The binder covered a mostly helical surface of the stress-response A/B barrel domain-containing protein from Emiliania huxleyi. Several acidic side chains lay along this surface, with isoleucines between them and a lysine and an arginine in loops at one end. The structures, and whether each change helped or hurt binding, came from computation and were never checked by experiment.

Target sequence: MYVEKEIPAGFFLSREAAHDAQQLTTLATALAMPVRHIVMFGIKEGTTEAQISTLKTGLAGLKSKIPEIKSFELGFDLKLKGGQTHPAGKNRSCSWAPTFDTKEAYEVYETHEAHIEVINDCIKPIIEPGTRAAIQYEMEE

Starting binder, a 76-residue minibinder: SPAEELLEPVARLLLEGFNNPDATPADEEADSRLYRAYRRFREAAGGSEGEQQAAQAELLDAKYDFIEAVRRRLRQ

Predicted complex (target, then binder):
């Protein structure tokens, strides 16, 4: 059995408490961990060089359209012997890895209209079905 | 804004559709229709009130169809 403590109505923050709350908010922002989003996906056999150029331009262009993107890497698999071993054949050949100052910045990017357009106009036409994998994690630097 | 209140949930549905490994042809058609409606609604922002209302009505209808396709699949 537990008892919930009621908070009296009409509680006021002092000027000192309000100032301290603002300082804590500023400190929490300064301590926010950067986030990396890493996505990998496979590209359909028969994808043209023009479609790959469209993908590269679309993804790289997101940085200028979405201020929340701090930096990014975009790369294609080298096909070295240590890769391409997915047991269900869902091998990946492209990786897009943008970074963000905060988790909230990533969340703004996620539904940003420029991102939605790149997905639908540049990625969906060439992605091999079932090959997309993505994670987000805090960067400890 | 009223437009952002509609667009963000639709963007999330489009992301969910893109991430769906079990998409059927019906799911793909609903997704394609939803994306076209999404684009047209954004483009209609500079158009007449009638164009904006028509684009909004189509977006809401496409959103409903998308959700119904998902519900039908999940009931399987």
């Amino acid at each position: 059995m537990y008892v919930e403590k009621e908070i009296p109505a009409g509680f006021f923050l002092s000027r000192e408490a309000a100032h301290d709350a603002q300082q804590l908010t500023t400190l929490a922002t300064a301590l926010a961990m950067p986030v990396r989003h890493i996505v990998m996906f496979g590209i359909k056999e028969g994808t043209t060089e023009a479609q790959i150029s469209t993908l590269k331009t679309g993804l790289a262009g997101l940085k200028s359209k979405i201020p929340e993107i701090k930096s990014f890497e975009l790369g294609f698999d080298l096909k070295l012997k240590g890769g391409q071993t997915h047991p269900a054949g869902k091998n990946r050949s492209c990786s897009w890895a943008p970074t963000f100052d905060t988790k909230e910045a990533y969340e703004v990017y996620e539904t940003h209209e420029a991102h939605i357009e790149v997905i639908n106009d540049c990625i969906k036409p060439i992605i091999e079905p079932g090959t997309r994998a993505a994670i987000q994690y805090e960067m400890e630097e | 804004s009223p437009a952002e209140e509609l667009l963000e949930p639709v963007a999330r549905l489009l992301l969910e559709g893109f991430n769906n490994p079990d998409a059927t042809p019906a799911d793909e058609e609903a997704d394609s229709r939803l994306y076209r409606a999404y684009r047209r609604f954004r483009e209609a922002a500079g158009g007449s009130e009638g164009e904006q209302q028509a684009a909004q009505a189509e977006l809401l209808d496409a959103k409903y169809d998308f959700i119904e396709a998902v519900r039908r699949r999940l009931r399987q």

On the binder's first helix, E8, A11 and L15 gathered around target T111, and R12 formed a salt bridge with target E110. F18 lay against target I119, I123, K124, I127 and R132, and N19 hydrogen-bonded to R132. On the second helix, Y35 and Y38 met target I116, Y35 hydrogen-bonded to target D121, D31 paired with target K124, and R42 with target E113 and E117.

All changes below were made in the binder, each time on the working design, meaning the highest-ranked sequence up to that point.

## Design 1

L7R/L15R ranked far lower than the starting design and was dropped. On the first helix, R7 gained a hydrogen bond to the backbone of target T111. R15 formed a salt bridge with target E110 and reached I119, but gave up the leucine's contacts with T111 and I116 and came close to the like-charged R132. Lost nonpolar packing and charge repulsion may have outweighed the new polar bonds.

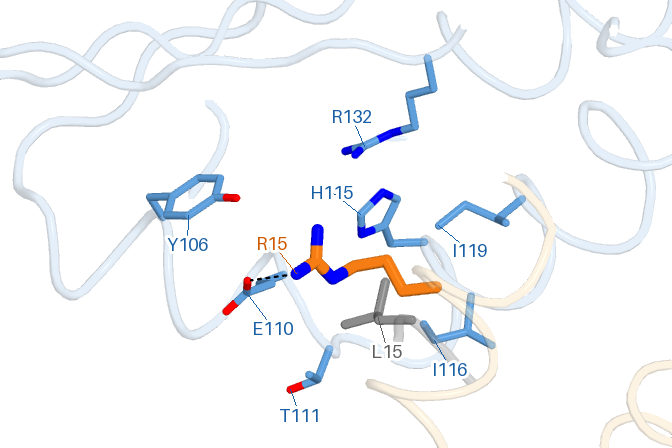
L15R near target E110, T111, I116, I119 and R132, with the old side chain gray, the new one orange and target residues blue. These views use one predicted model apiece and draw its polar contacts as dashes; the text goes by what most predictions agree on, which may be fewer bonds.

## Design 2

With F18L/Y38F, the modelled interaction got weaker. L18 reached the same target residues as the phenylalanine, and F38 still met target I116. Nearby, binder L15 and Y35 lost contact with I116, while L14 gained it and its backbone hydrogen-bonded to target K124. A smaller side chain at 18 may have filled its site less well, but the loss of the Y38 hydroxyl could also have contributed.

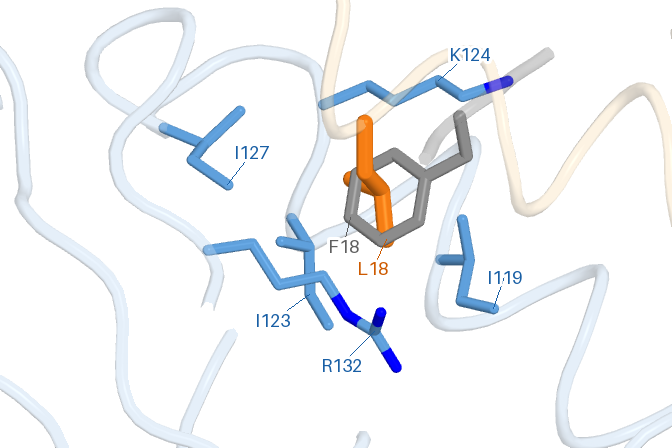
F18L among target I119, I123, K124, I127 and R132.

## Design 3

The predicted effect of E8D/F18K was strongly negative, and the binder could no longer be placed reliably. E8 had rested against target T111, and aspartate shortened its reach. Lysine at 18 brought a positive charge to a site made of target isoleucines and the positive K124 and R132. That mismatch was a plausible cause, though there were no dependable new contacts to confirm it.

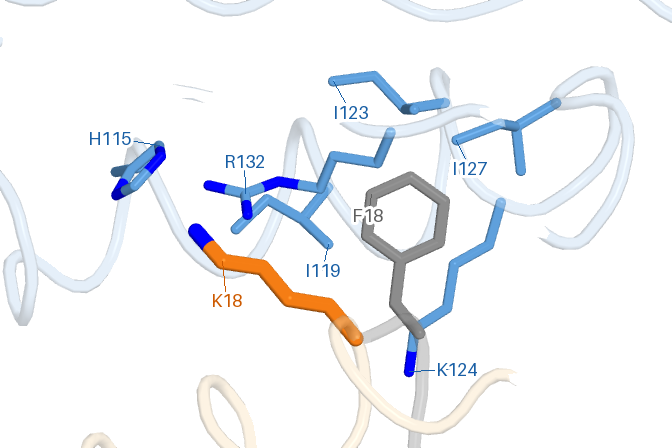
F18K with target I119, I123, K124, I127 and R132.

## Design 4

Y38F/R39E, both on the second helix, ranked far lower and yielded no trustworthy binding arrangement. Y38 had lain against target I116, while R39 had only grazed target D121. Glutamate at 39 would have put a negative charge beside that aspartate, suggesting repulsion. Y38F had also been part of design 2, so the missing hydroxyl remained a suspect too.

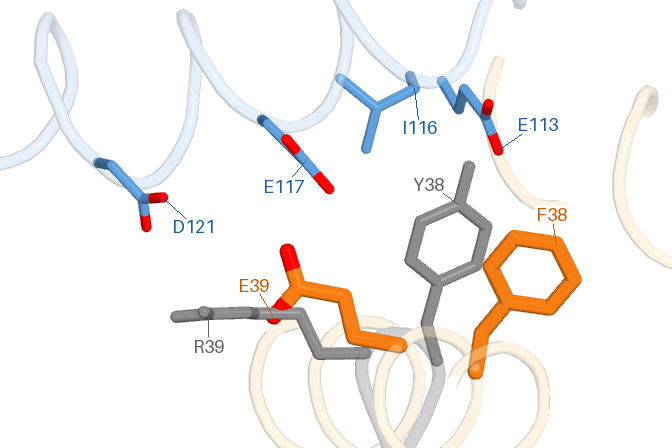
Y38F/R39E laid onto the earlier design's pose, near target E113, I116, E117 and D121.

## Design 5

F18E/R42Y made the modelled interaction much weaker, leaving the binder's position uncertain. Glutamate replaced the ring that had covered target I119, I123 and I127, and tyrosine could not keep R42's salt bridges with target E113 and E117. Burying a charge against isoleucines is generally costly, which would fit design 3 as well, but the two changes were not separated.

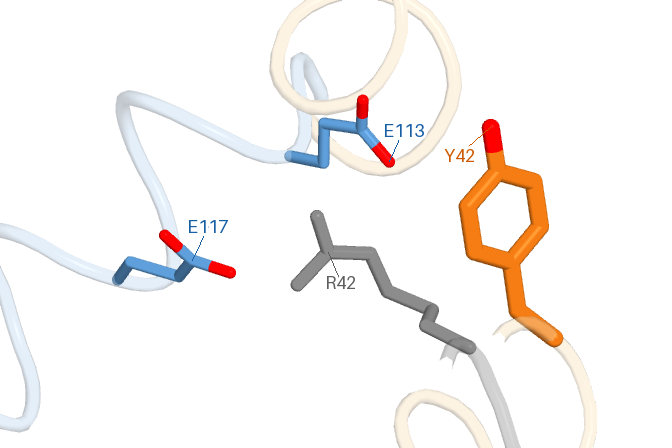
R42Y laid onto the earlier design's pose, beside target E113 and E117.

## Design 6

For A11V/R12A, the predicted effect was strongly negative. V11 kept the alanine's contacts with target T111 and I116, but A12 lost the salt bridge to target E110, and binder R42 lost its bridge to E117. Besides those losses, valine branches close to the backbone and suits a helix less well than alanine, so it may have sat awkwardly here.

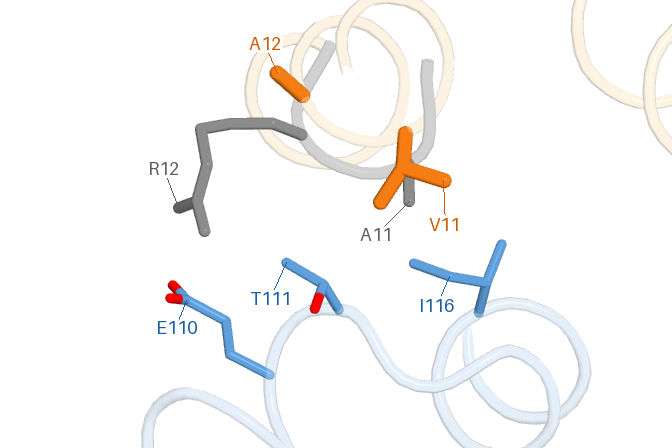
A11V/R12A facing target E110, T111 and I116.

## Design 7

A11R/R12K ranked about level with the working design and was not kept. R11 hydrogen-bonded to the backbone of target T111 and lay along E113 and I116. K12 only brushed T111, with no bridge to E110, and binder L15 and Y35 came away from I116 as L14 met it. Gains and losses may have cancelled. Position 11 evidently had room for a long side chain, so size alone was unlikely to explain design 6.

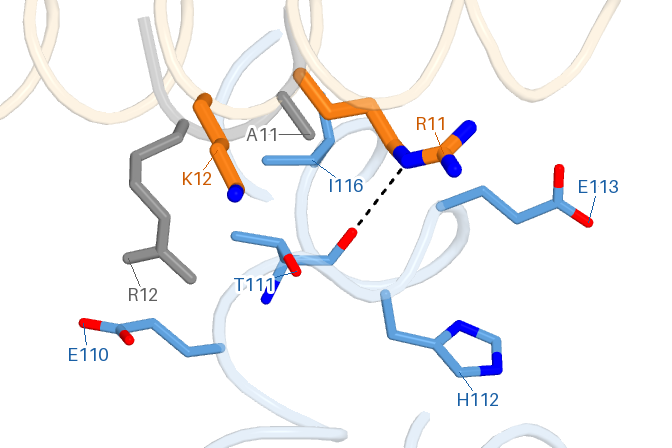
A11R/R12K near target E110, T111, E113 and I116.

## Design 8

The modelled interaction got much weaker with Y35F/A69F, and no reliable placement emerged. Y35 had touched target I116, N120 and D121, and phenylalanine lacked the hydroxyl for its hydrogen bond to D121. A69, on the third helix, had made no lasting target contact, so a bulky ring there might instead have disturbed the binder's own fold. Either could have been responsible.

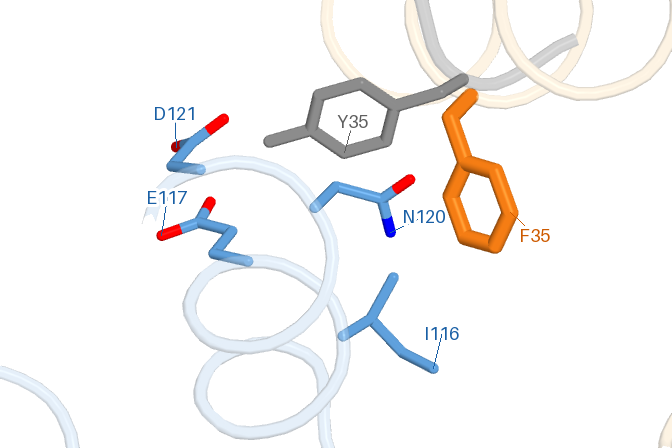
Y35F laid onto the earlier design's pose, with target I116, E117, N120 and D121.

## Design 9

A11N/R42N had an essentially neutral predicted effect and was not carried forward. N11 retained contact with target T111 and I116 and added a hydrogen bond to the T111 backbone. N42 gave up the salt bridges to target E113 and E117, while binder Y38 picked up a hydrogen bond to E117. Binder R12 also lost its bridge to E110. These bridges therefore looked replaceable, at least when new hydrogen bonds formed.

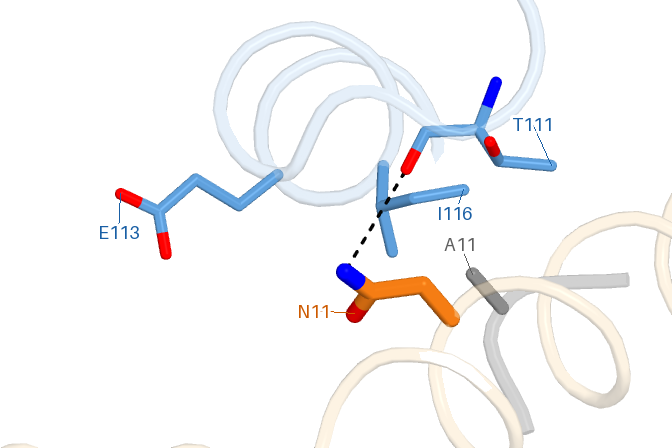
A11N beside target T111, E113 and I116.

## Design 10

D31S/R42I ranked higher and became the working design. Both changes removed salt bridges from the second helix: S31 only skimmed target K124, and I42 lay against target E113 without the arginine's pairing to E113 and E117. Binder Y35 gained contact with E117. Isoleucine may have covered the carbon chain of E113 well, with less cost for shedding water, but the contacts did not clearly explain the gain or show which change supplied it.

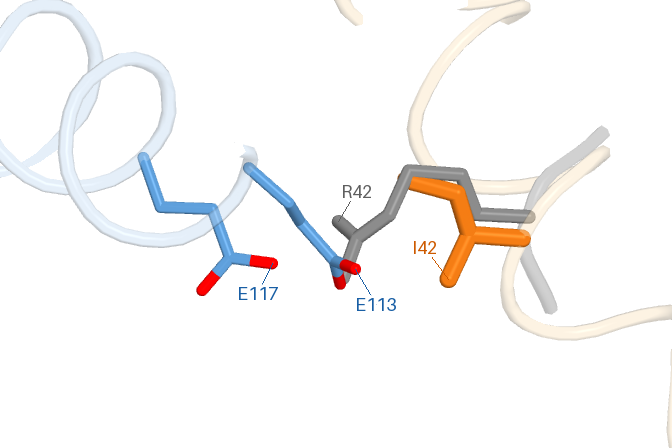
R42I next to target E113 and E117.

## Design 11

F18L/Y35F ranked far lower than the new working design, with no dependable model of the complex. It shrank the side chain facing target I119, I123 and I127 and removed the hydroxyl that bonded to target D121. Design 2 had still docked with L18, whereas both designs with F35 had lost their placement. That pointed toward the Y35 hydroxyl, without isolating it.

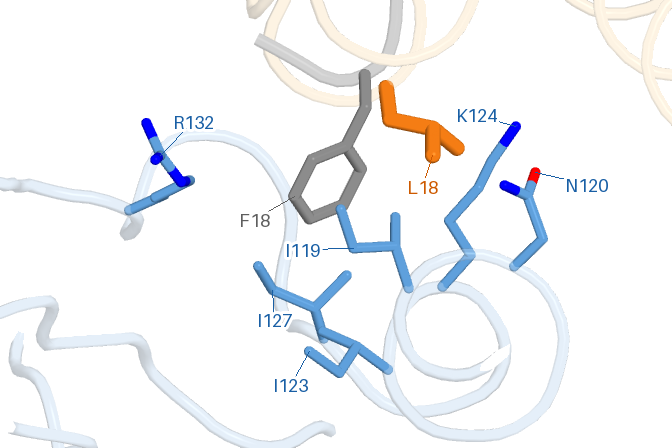
F18L laid onto the earlier design's pose, among target I119, I123, K124, I127 and R132.

## Design 12

The predicted effect of A45R/G47R was positive, and both changes joined the working design. These positions, in the loop after the second helix, had made no lasting contact with the target. R45 now formed a salt bridge with target E113, while R47 found no regular partner. Binder E4 also came close to the like-charged E113. The new bridge was the likeliest source of the gain, although added positive charge near an acidic surface could have helped more generally.

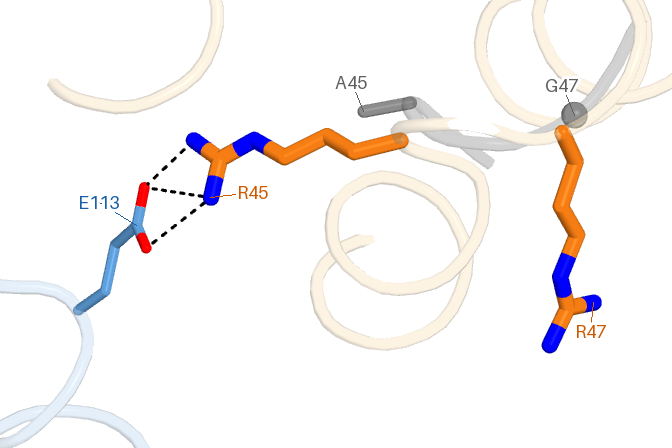
A45R/G47R with target E113.

## Design 13

L7H/R45K left the modelled interaction much weaker. H7 made only glancing contact with target T111 and E113, little more than the leucine had. K45 kept the positive charge but did not hold the salt bridge to E113. Arginine's longer reach and broad, hydrogen-bonding tip may have been needed, though a cost from histidine could not be excluded.

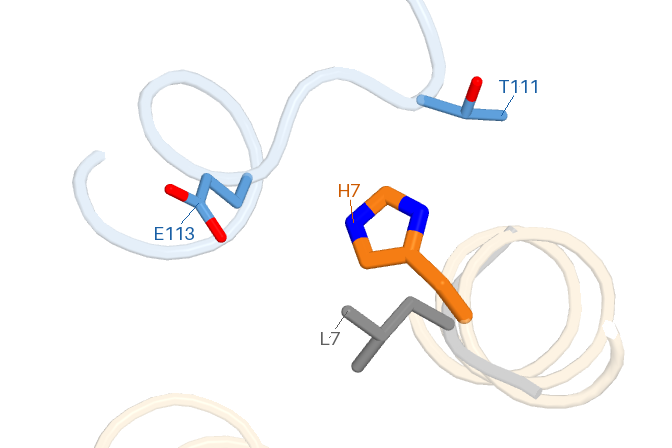
L7H near target T111 and E113.

## Design 14

With E8D/E28Y, the design ranked far lower and could not be docked with any certainty. In the working design, E8 rested on target T111, and E28, on the second helix, formed a salt bridge with target K124. Tyrosine removed that charge, with D31 already gone from the same area. E8D had also featured in design 3, so its shorter side chain may have shared the blame.

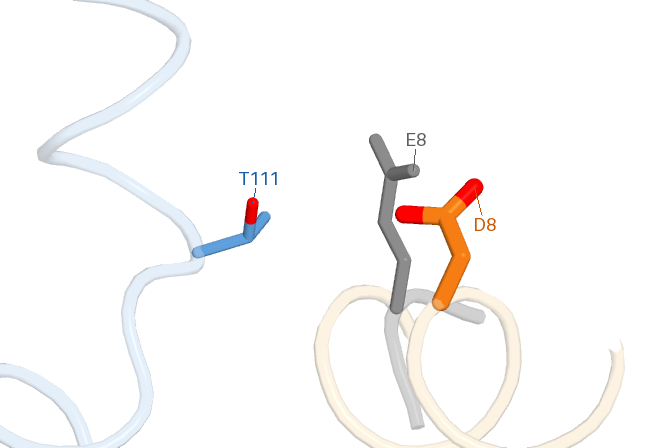
E8D laid onto the earlier design's pose, beside target T111.

## Design 15

Y35H/R45E had a strongly negative predicted effect. The binder shifted on the target, and H35 hydrogen-bonded to target E117 and touched N120 but lost I116 and D121. E45 no longer engaged target E113, whose charge it now shared. Both losses echoed earlier designs, suggesting that tyrosine's reach to D121 and arginine's pairing with E113 were hard to replace.

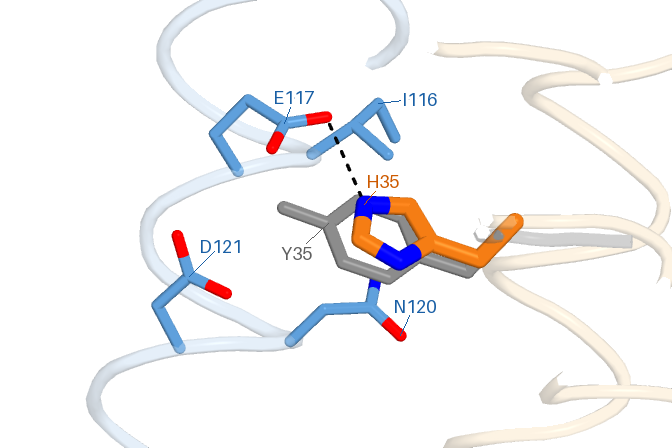
Y35H with target I116, E117, N120 and D121.

## Design 16

E8Q/A11G ranked lower, and the working design stayed as it was. Q8 only grazed target T111, and G11 had little contact with T111 or I116. Binder L15 lost both of those partners, while L14 met I116. Glycine removed the alanine's methyl group and tends to loosen helices, which may have weakened this patch, though neutralizing E8 could also have mattered.

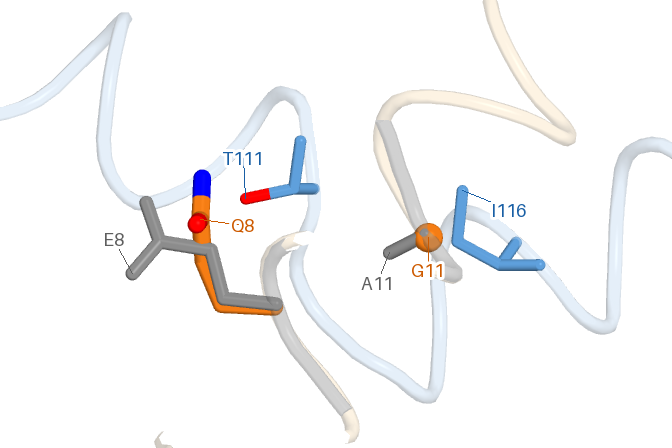
E8Q/A11G facing target T111 and I116.

## What the target favored

The highest-ranked sequence was design 12, which carried D31S/R42I/A45R/G47R. It ranked above the start, and its interface was predicted with confidence.

Final sequence: SPAEELLEPVARLLLEGFNNPDATPADEEASSRLYRAYRRFIEARGRSEGEQQAAQAELLDAKYDFIEAVRRRLRQ

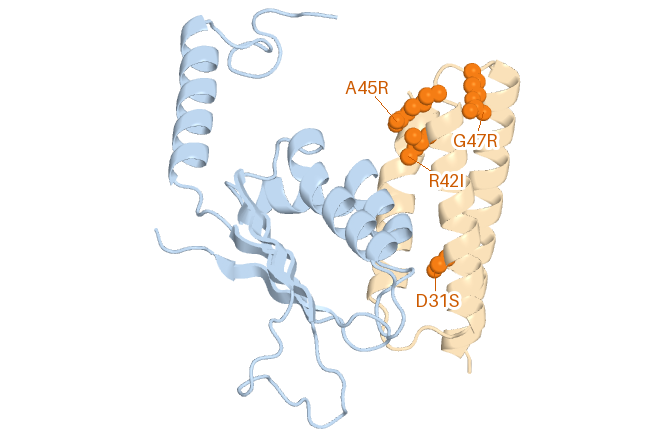
The whole final complex, with the target pale blue, the binder pale orange and side chains that differ from the start as orange spheres.

Because changes always came in pairs, the preferences at single positions remained inferences. The predictions favored a nonpolar center, with binder F18 against target I119, I123 and I127, and L15 and Y38 against target I116. They also favored tyrosine at 35, combining ring contact with a hydrogen bond to target D121. Near target T111, glutamate at 8 fared best, and position 11 accepted alanine, asparagine or arginine.

Around that center, the predictions favored arginine at 45 for target E113, together with isoleucine at 42, serine at 31 and arginine at 47. The best design also paired binder E28 with target K124, R39 with D121 and R12 with E110, although the last bridge could be lost without a clear penalty. More salt bridges did not always mean stronger predicted binding. The changes to avoid, on this evidence, were charges at 15 or 18, acids at 39 or 45 facing the target's acids, shortening E8, valine or glycine at 11, and replacing F18, Y35 or R45 even with similar side chains.